# Minibinder variants against a dual specificity phosphatase

The target is dual specificity protein phosphatase 18-like, from Nototheniidae.

Target sequence: MAVSQITPSLFLGGAEAALNAPLLSMKGVTLVVNATLSHAGPTLQGVEFVRIPVPDLPCARLGDHFDRVADRIHGNRAGSTLVHCVAGKSRSPALVMAYLMRYRAVTLRQAHRWVISR

Starting binder sequence: NNMSAEELYKFLKNELKELLKKTSDKDLRREIEEYLMFIEIIAKEGFDEEALKDLKEIKANVEKVRKKVEEKLAQ

Predicted structure:
């Protein structure tokens, strides 16, 4: 499955995107944020992997990671960032929305509109 | 002040493009490009009252970016 491009330098996807080295290279990805309980992905030269080990459950404490992940996305000046979870439908969209809210001063509704339009 | 959503979109698009020409700061350029992308998302869904509200809020954010660009140029 391909990735969704949320900004010129920010991509959203599922676990399959994170394992696709040609895709990561083509998109210039230098940072991968993994919001799953599993996986070190394969080590790729020039790509940093950050794991946020949260389950895909309603009571999961994903919110405890919002600021840290947003800061890492914002601070990545080496290239593009991929934020992924298993299917790309819950945890990774939430983390991306938190970045947009923190660093682009948009409301939750605007961040959601931004993400779902992609 | 009494701009339609479409007029405000055109104004912001031009302002953001001009700001992009004025700064070499990578963080500011990324922020400007992201606002350019967001106003295109808004425009594709049509220029209704919700679009006008969103564009007015983005205008306030773009004003802050303009001040940051001016501050960097003054250094």
């Amino acid at each position: 499955m391909a990735v969704s491009q949320i900004t010129p330098s920010l991509f959203l996807g599922g676990a399959e995107a994170a394992l696709n080295a040609p895709l990561l290279s083509m998109k210039g990805v230098t940072l991968v944020v993994n919001a799953t309980l599993s996986h070190a992905g394969p080590t790729l030269q020039g790509v940093e992997f950050v794991r946020i080990p949260v389950p895909d459950l309603p009571c999961a404490r994903l919110g405890d990671h919002f600021d840290r992940v947003a800061d890492r996305i914002h601070g990545n000046r080496a290239g593009s960032t991929l934020v992924h979870c298993v299917a790309g439908k819950s945890r990774s969209p939430a983390l991306v929305m938190a970045y947009l809210m923190r660093y682009r001063a948009v409301t939750l509704r605007q961040a959601h509109r931004w993400v779902i339009s992609r | 002040n009494n701009m339609s959503a479409e007029e405000l979109y055109k104004f912001l698009k031009n302002e953001l493009k001009e700001l992009l020409k004025k700064t070499s700061d990578k963080d500011l350029r990324r922020e400007i490009e992201e606002y350019l992308m967001f106003i295109e998302i808004i425009a594709k869904e049509g220029f209704d009252e919700e679009a006008l509200k969103d564009l007015k809020e983005i205008k306030a954010n773009v004003e802050k970016v303009r001040k940051k660009v001016e501050e960097k140029l003054a250094q």

Every structure and binding outcome here is computed rather than measured.

## 1. R30Q and E34N

For the R30Q/E34N variant, binding to the target probably deteriorates sharply. In the starting binder's second helix, Arg30 hydrogen-bonds to target His74 and Asn76, while Glu34 hydrogen-bonds to target Tyr99 and forms a salt bridge with Arg104. The shorter, neutral amides cannot make salt bridges and may not reach these partners, and no reliable complex emerges.

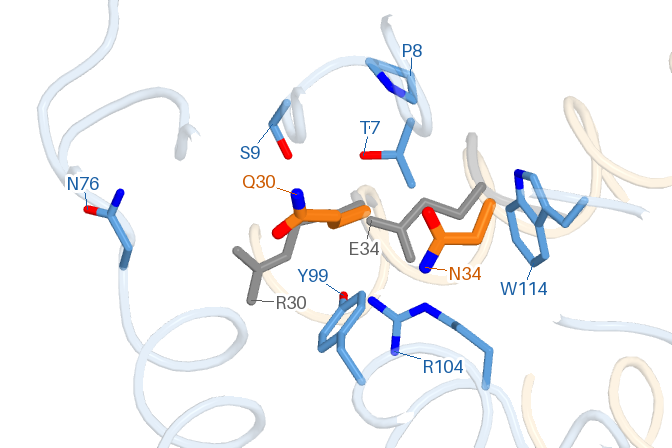
R30Q and E34N overlaid on the earlier pose near target Asn76, Tyr99 and Arg104, with old side chains gray, new ones orange and target residues blue. Dashes in these pictures mark polar contacts in a single prediction; the description keeps to bonds found in a majority of the models.

## 2. E50F and E57V

E50F with E57V makes predicted binding much weaker. In the binder's third helix, Glu50 pairs with target Arg109 and Glu57 hydrogen-bonds to target Gln110. Hydrophobic side chains can do neither, which may explain why the binder has no settled position.

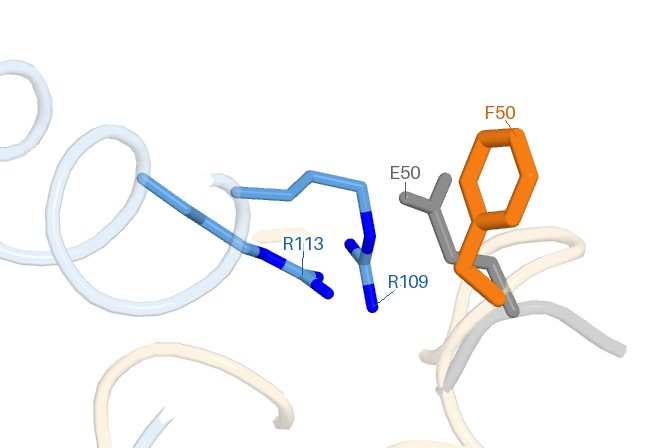
E50F overlaid on the earlier pose beside target Arg109 and Arg113.

## 3. R30P and E31D

The R30P/E31D variant is expected to associate far less readily than the starting design. Proline removes Arg30's hydrogen-bond donors and may distort the helix, while aspartate shortens a side chain that rests against target Arg104. Either could account for the uncertain docking.

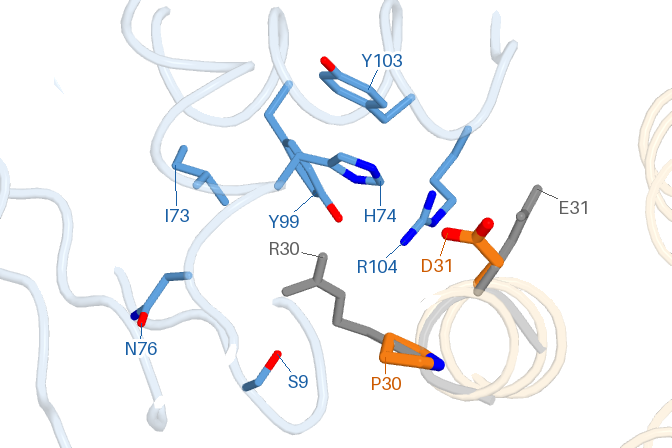
R30P and E31D overlaid on the earlier pose near target His74, Asn76 and Arg104.

## 4. D27N

Under D27N, predicted affinity goes down, and the binding mode becomes unclear. Binder Asp27 forms a salt bridge with Arg77 in a target loop. Asparagine is similar in size but neutral, so the charge appears to matter.

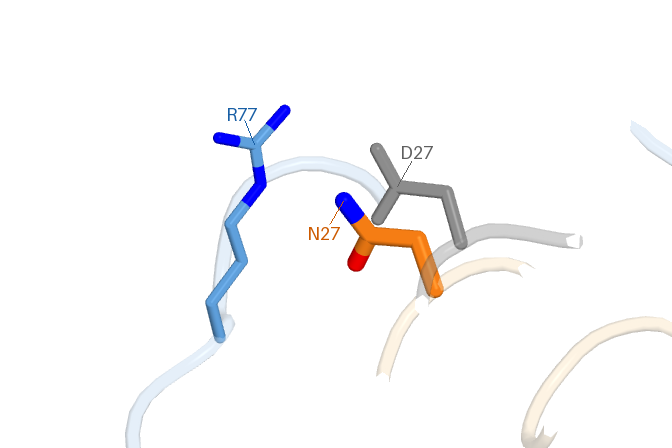
D27N beside target Arg77.

## 5. M37F and A60E

For the M37F/A60E variant, binding probably improves greatly. Binder Met37 packs against target Thr7 and Pro8, and Phe37 extends that contact to Gln5 and Ile6, plausibly because a flat ring covers more of the strand. Neither Ala60 nor Glu60 makes a lasting target contact, so Phe37 is the likelier cause, though it is not tested alone.

Elsewhere, binder Glu45 gains a hydrogen bond to target Ser117 and Asn61 gains one to the Arg104 backbone, while Phe38 loses contact with target Val106. Both substitutions are carried forward.

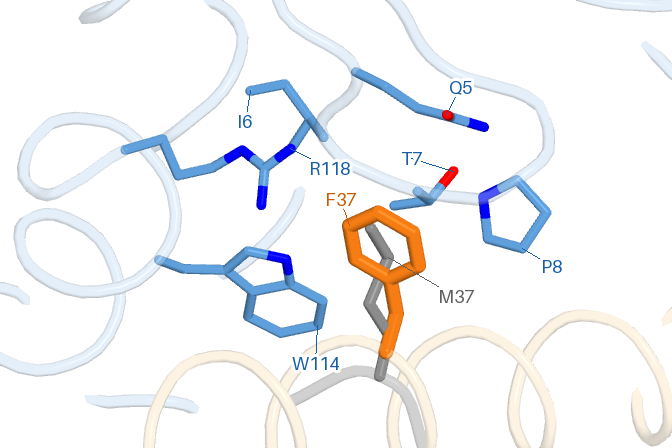
M37F against target Gln5, Ile6, Thr7 and Pro8.

## 6. G46W and D54R

G46W with D54R makes modelled binding much weaker than in the best design so far. Binder Asp54 hydrogen-bonds to target Gln110 and pairs with Arg113, which an arginine would probably repel. Tryptophan also adds bulk to a binder loop where Gly46 only grazes Arg113. The model cannot place this variant with confidence.

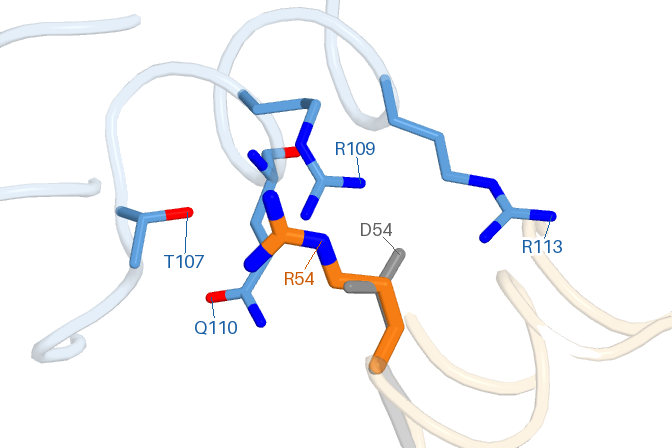
D54R overlaid on the earlier pose near target Arg109, Gln110 and Arg113.

## 7. F38L and K53R

The F38L/K53R variant is predicted to associate far less readily, with no dependable arrangement on the target. Binder Phe38 packs against target Gln110, Arg113 and Trp114, and leucine may cover them poorly. K53R keeps a positive charge where Lys53 already lies near target Arg109.

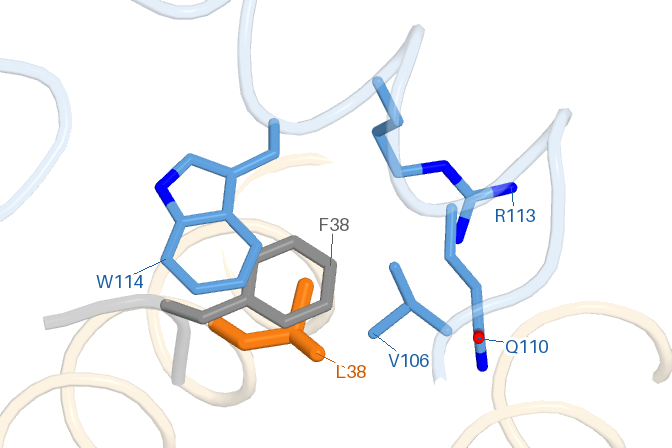
F38L among target Val106, Gln110, Arg113 and Trp114.

## 8. F37K and E45P

Under F37K and E45P, expected affinity falls steeply and the complex is unresolved. Lysine replaces the ring lying over target Gln5 to Pro8 with a flexible, charged chain. Proline removes Glu45's bonds to target Arg113 and Ser117 and may disturb the end of the helix.

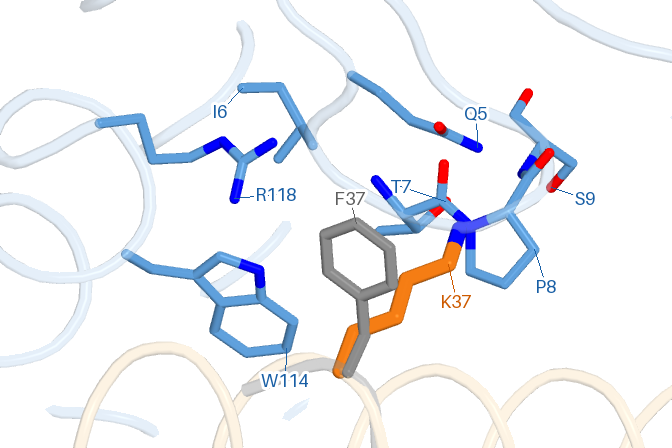
F37K overlaid on the earlier pose beside target Gln5 to Pro8.

## 9. R30A and Y35L

For the R30A/Y35L variant, binding probably deteriorates severely. Binder Arg30 hydrogen-bonds to the target backbone at His74 and Asn76, while Tyr35 packs against Arg104 and hydrogen-bonds to its backbone. Neither new side chain can form such bonds, a plausible reason that no clear binding mode remains.

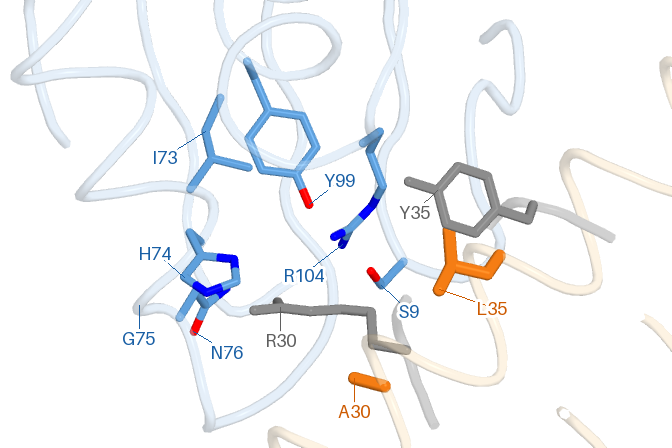
R30A and Y35L near target His74, Asn76 and Arg104.

## 10. E33T

E33T leaves predicted binding about the same. Binder Glu33 and Thr33 each only brush target Pro8, so this position seems to contribute little. Glu33 stays.

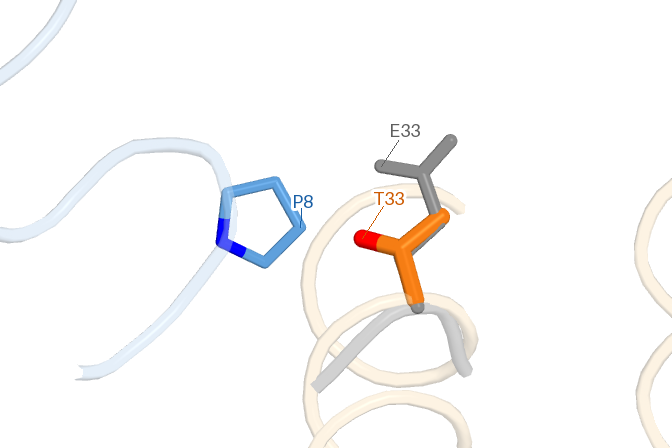
E33T beside target Pro8.

## 11. F38M

The F38M variant is expected to associate far less readily than the best design so far, and its placement is uncertain. Methionine is hydrophobic but flexible, with no flat face to offer target Gln110, Arg113 and Trp114. This lone substitution suggests that the ring matters, in keeping with the F38L variant.

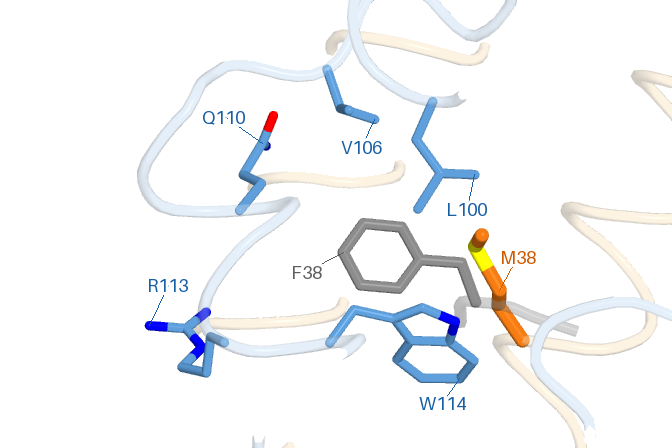
F38M among target Gln110, Arg113 and Trp114.

## 12. D54E

Under D54E, computed affinity drops sharply and no convincing complex forms. The charge is unchanged, but the side chain is one carbon longer. Binder Asp54's contacts with target Gln110 and Arg113 therefore seem to depend on exactly where the carboxylate sits.

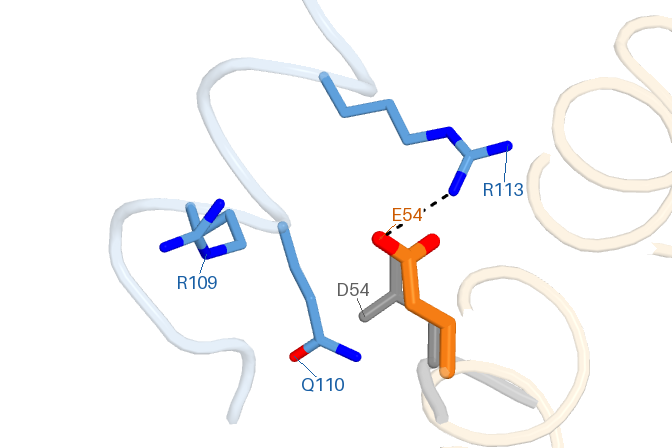
D54E near target Arg109, Gln110 and Arg113.

## 13. E34Y and F38L

For the E34Y/F38L variant, binding probably deteriorates greatly, with the docking left in doubt. Tyrosine cannot keep Glu34's salt bridge to target Arg104 and may crowd Thr7, Tyr99 and Trp114. Losing binder Phe38's ring could be enough by itself, however, so the tyrosine's effect is unknown.

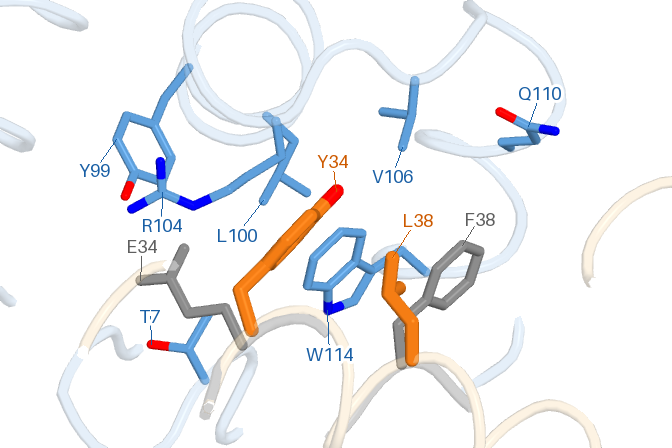
E34Y and F38L overlaid on the earlier pose near target Tyr99, Arg104 and Trp114.

## 14. F37V and I42D

F37V with I42D makes predicted binding much weaker, leaving no trustworthy pose. Valine is probably too small to span target Gln5 to Pro8. Aspartate might attract target Arg113, but it gives up the nonpolar surface that binder Ile42 lays against that residue.

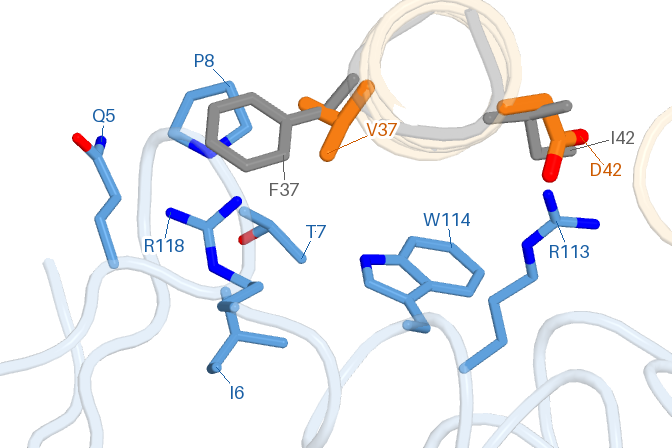
F37V and I42D overlaid on the earlier pose near target Gln5 to Pro8 and Arg113.

## 15. E31Y and E34D

The E31Y/E34D variant is predicted to associate about as readily as the best design so far. Binder Tyr31 packs against target Arg104, as Glu31 does. Asp34 loses contact with target Tyr99 but keeps the Arg104 salt bridge and now packs against that arginine. Binder Ile41 leaves target Trp114, and Asn61 loses its hydrogen bond to the Arg104 backbone. The pair is not carried forward.

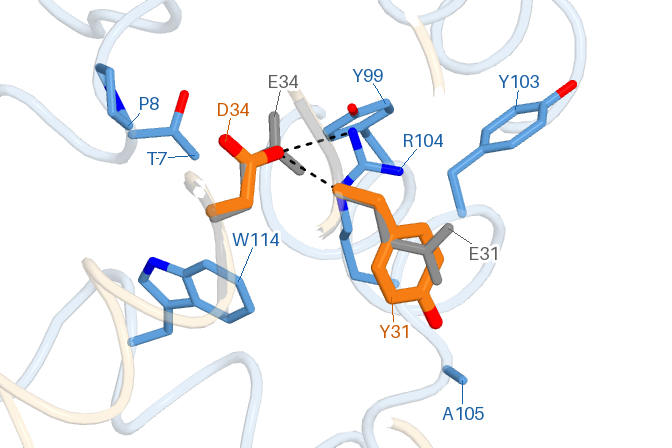
E31Y and E34D near target Thr7, Tyr99, Arg104 and Trp114.

## 16. E45I and E50D

Under E45I and E50D, predicted affinity goes far down, and the binder's position is ill defined. Isoleucine cannot reproduce Glu45's salt bridge to target Arg113 or its hydrogen bond to Ser117. Asp50 keeps its charge but may fall short of target Arg109.

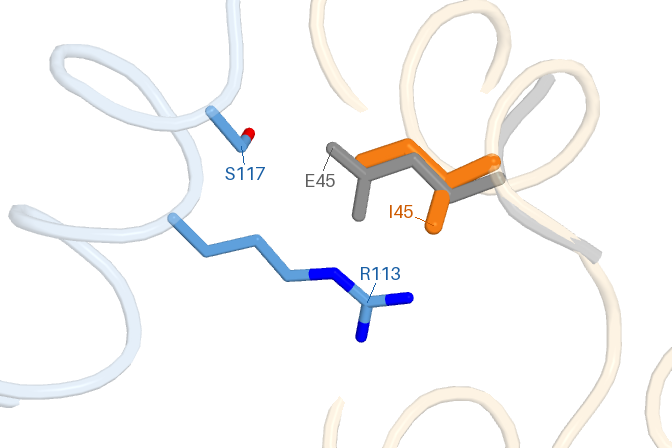
E45I overlaid on the earlier pose beside target Arg113 and Ser117.

## 17. E34D

For the E34D variant, binding probably improves, and the substitution is kept. Binder Asp34 gives up the hydrogen bond to target Tyr99 but retains the Arg104 salt bridge and packs against Thr7, Arg104 and Trp114. Binder Glu57 gains packing with target Gln110, while Ile41 again leaves Trp114.

Binder Arg30 no longer lies close to target Arg104, so the shorter acid may allow a fit with less repulsion. Comparison with variant 15 suggests that Tyr31 cancels the benefit there, perhaps by costing Asn61 its hydrogen bond, which survives here.

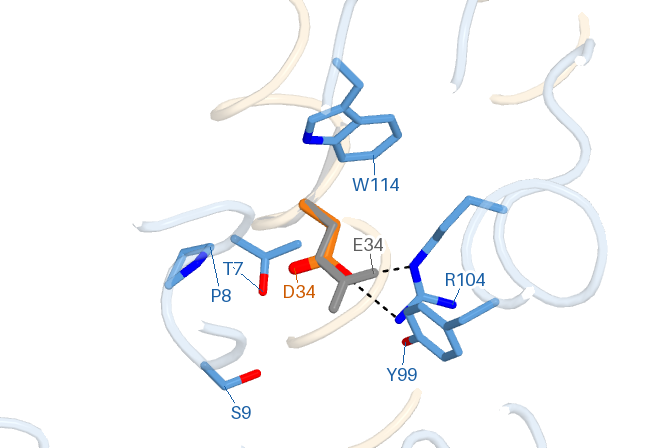
E34D near target Thr7, Tyr99, Arg104 and Trp114.

## The final design

The best design overall carries E34D, M37F and A60E. Its modelled interface is confident, and it is predicted to bind far better than the starting design.

Final binder sequence: NNMSAEELYKFLKNELKELLKKTSDKDLRREIEDYLFFIEIIAKEGFDEEALKDLKEIKENVEKVRKKVEEKLAQ

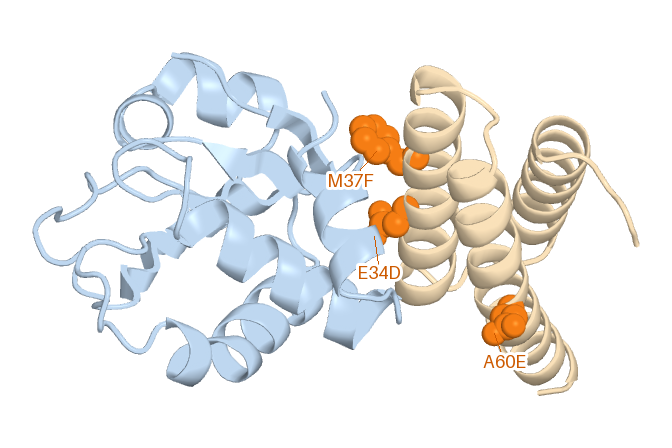
The final complex, with the target pale blue, the binder pale orange and the side chains that differ from the start shown as orange spheres.

## What this target wants from a binder

The predictions favor acidic binder residues facing the target's arginines: Asp27 at Arg77, Asp34 at Arg104, Glu45 at Arg113, Glu50 at Arg109, and Asp54 at both Arg109 and Arg113. Length matters as well as charge, with aspartate preferred to glutamate at 34 and 54.

They also favor two aromatic rings, binder Phe37 over target Gln5 to Pro8 and Phe38 against Gln110, Arg113 and Trp114. Around these, binder Arg30, Tyr35 and Asn61 hydrogen-bond to the target backbone, Glu57 hydrogen-bonds to Gln110, and Ile42 packs against Arg113. Position 33 tolerates threonine.

The clearest changes to avoid, on these predictions, are neutralizing Asp27, lengthening Asp54 and removing the ring of Phe38. Tyrosine at 31 also looks unhelpful. Prolines in the second helix, a positive charge at 54 and replacements of Arg30, Tyr35, Phe37, Ile42, Glu45, Glu50 or Glu57 all fare poorly, but only in paired substitutions, so their individual costs remain uncertain.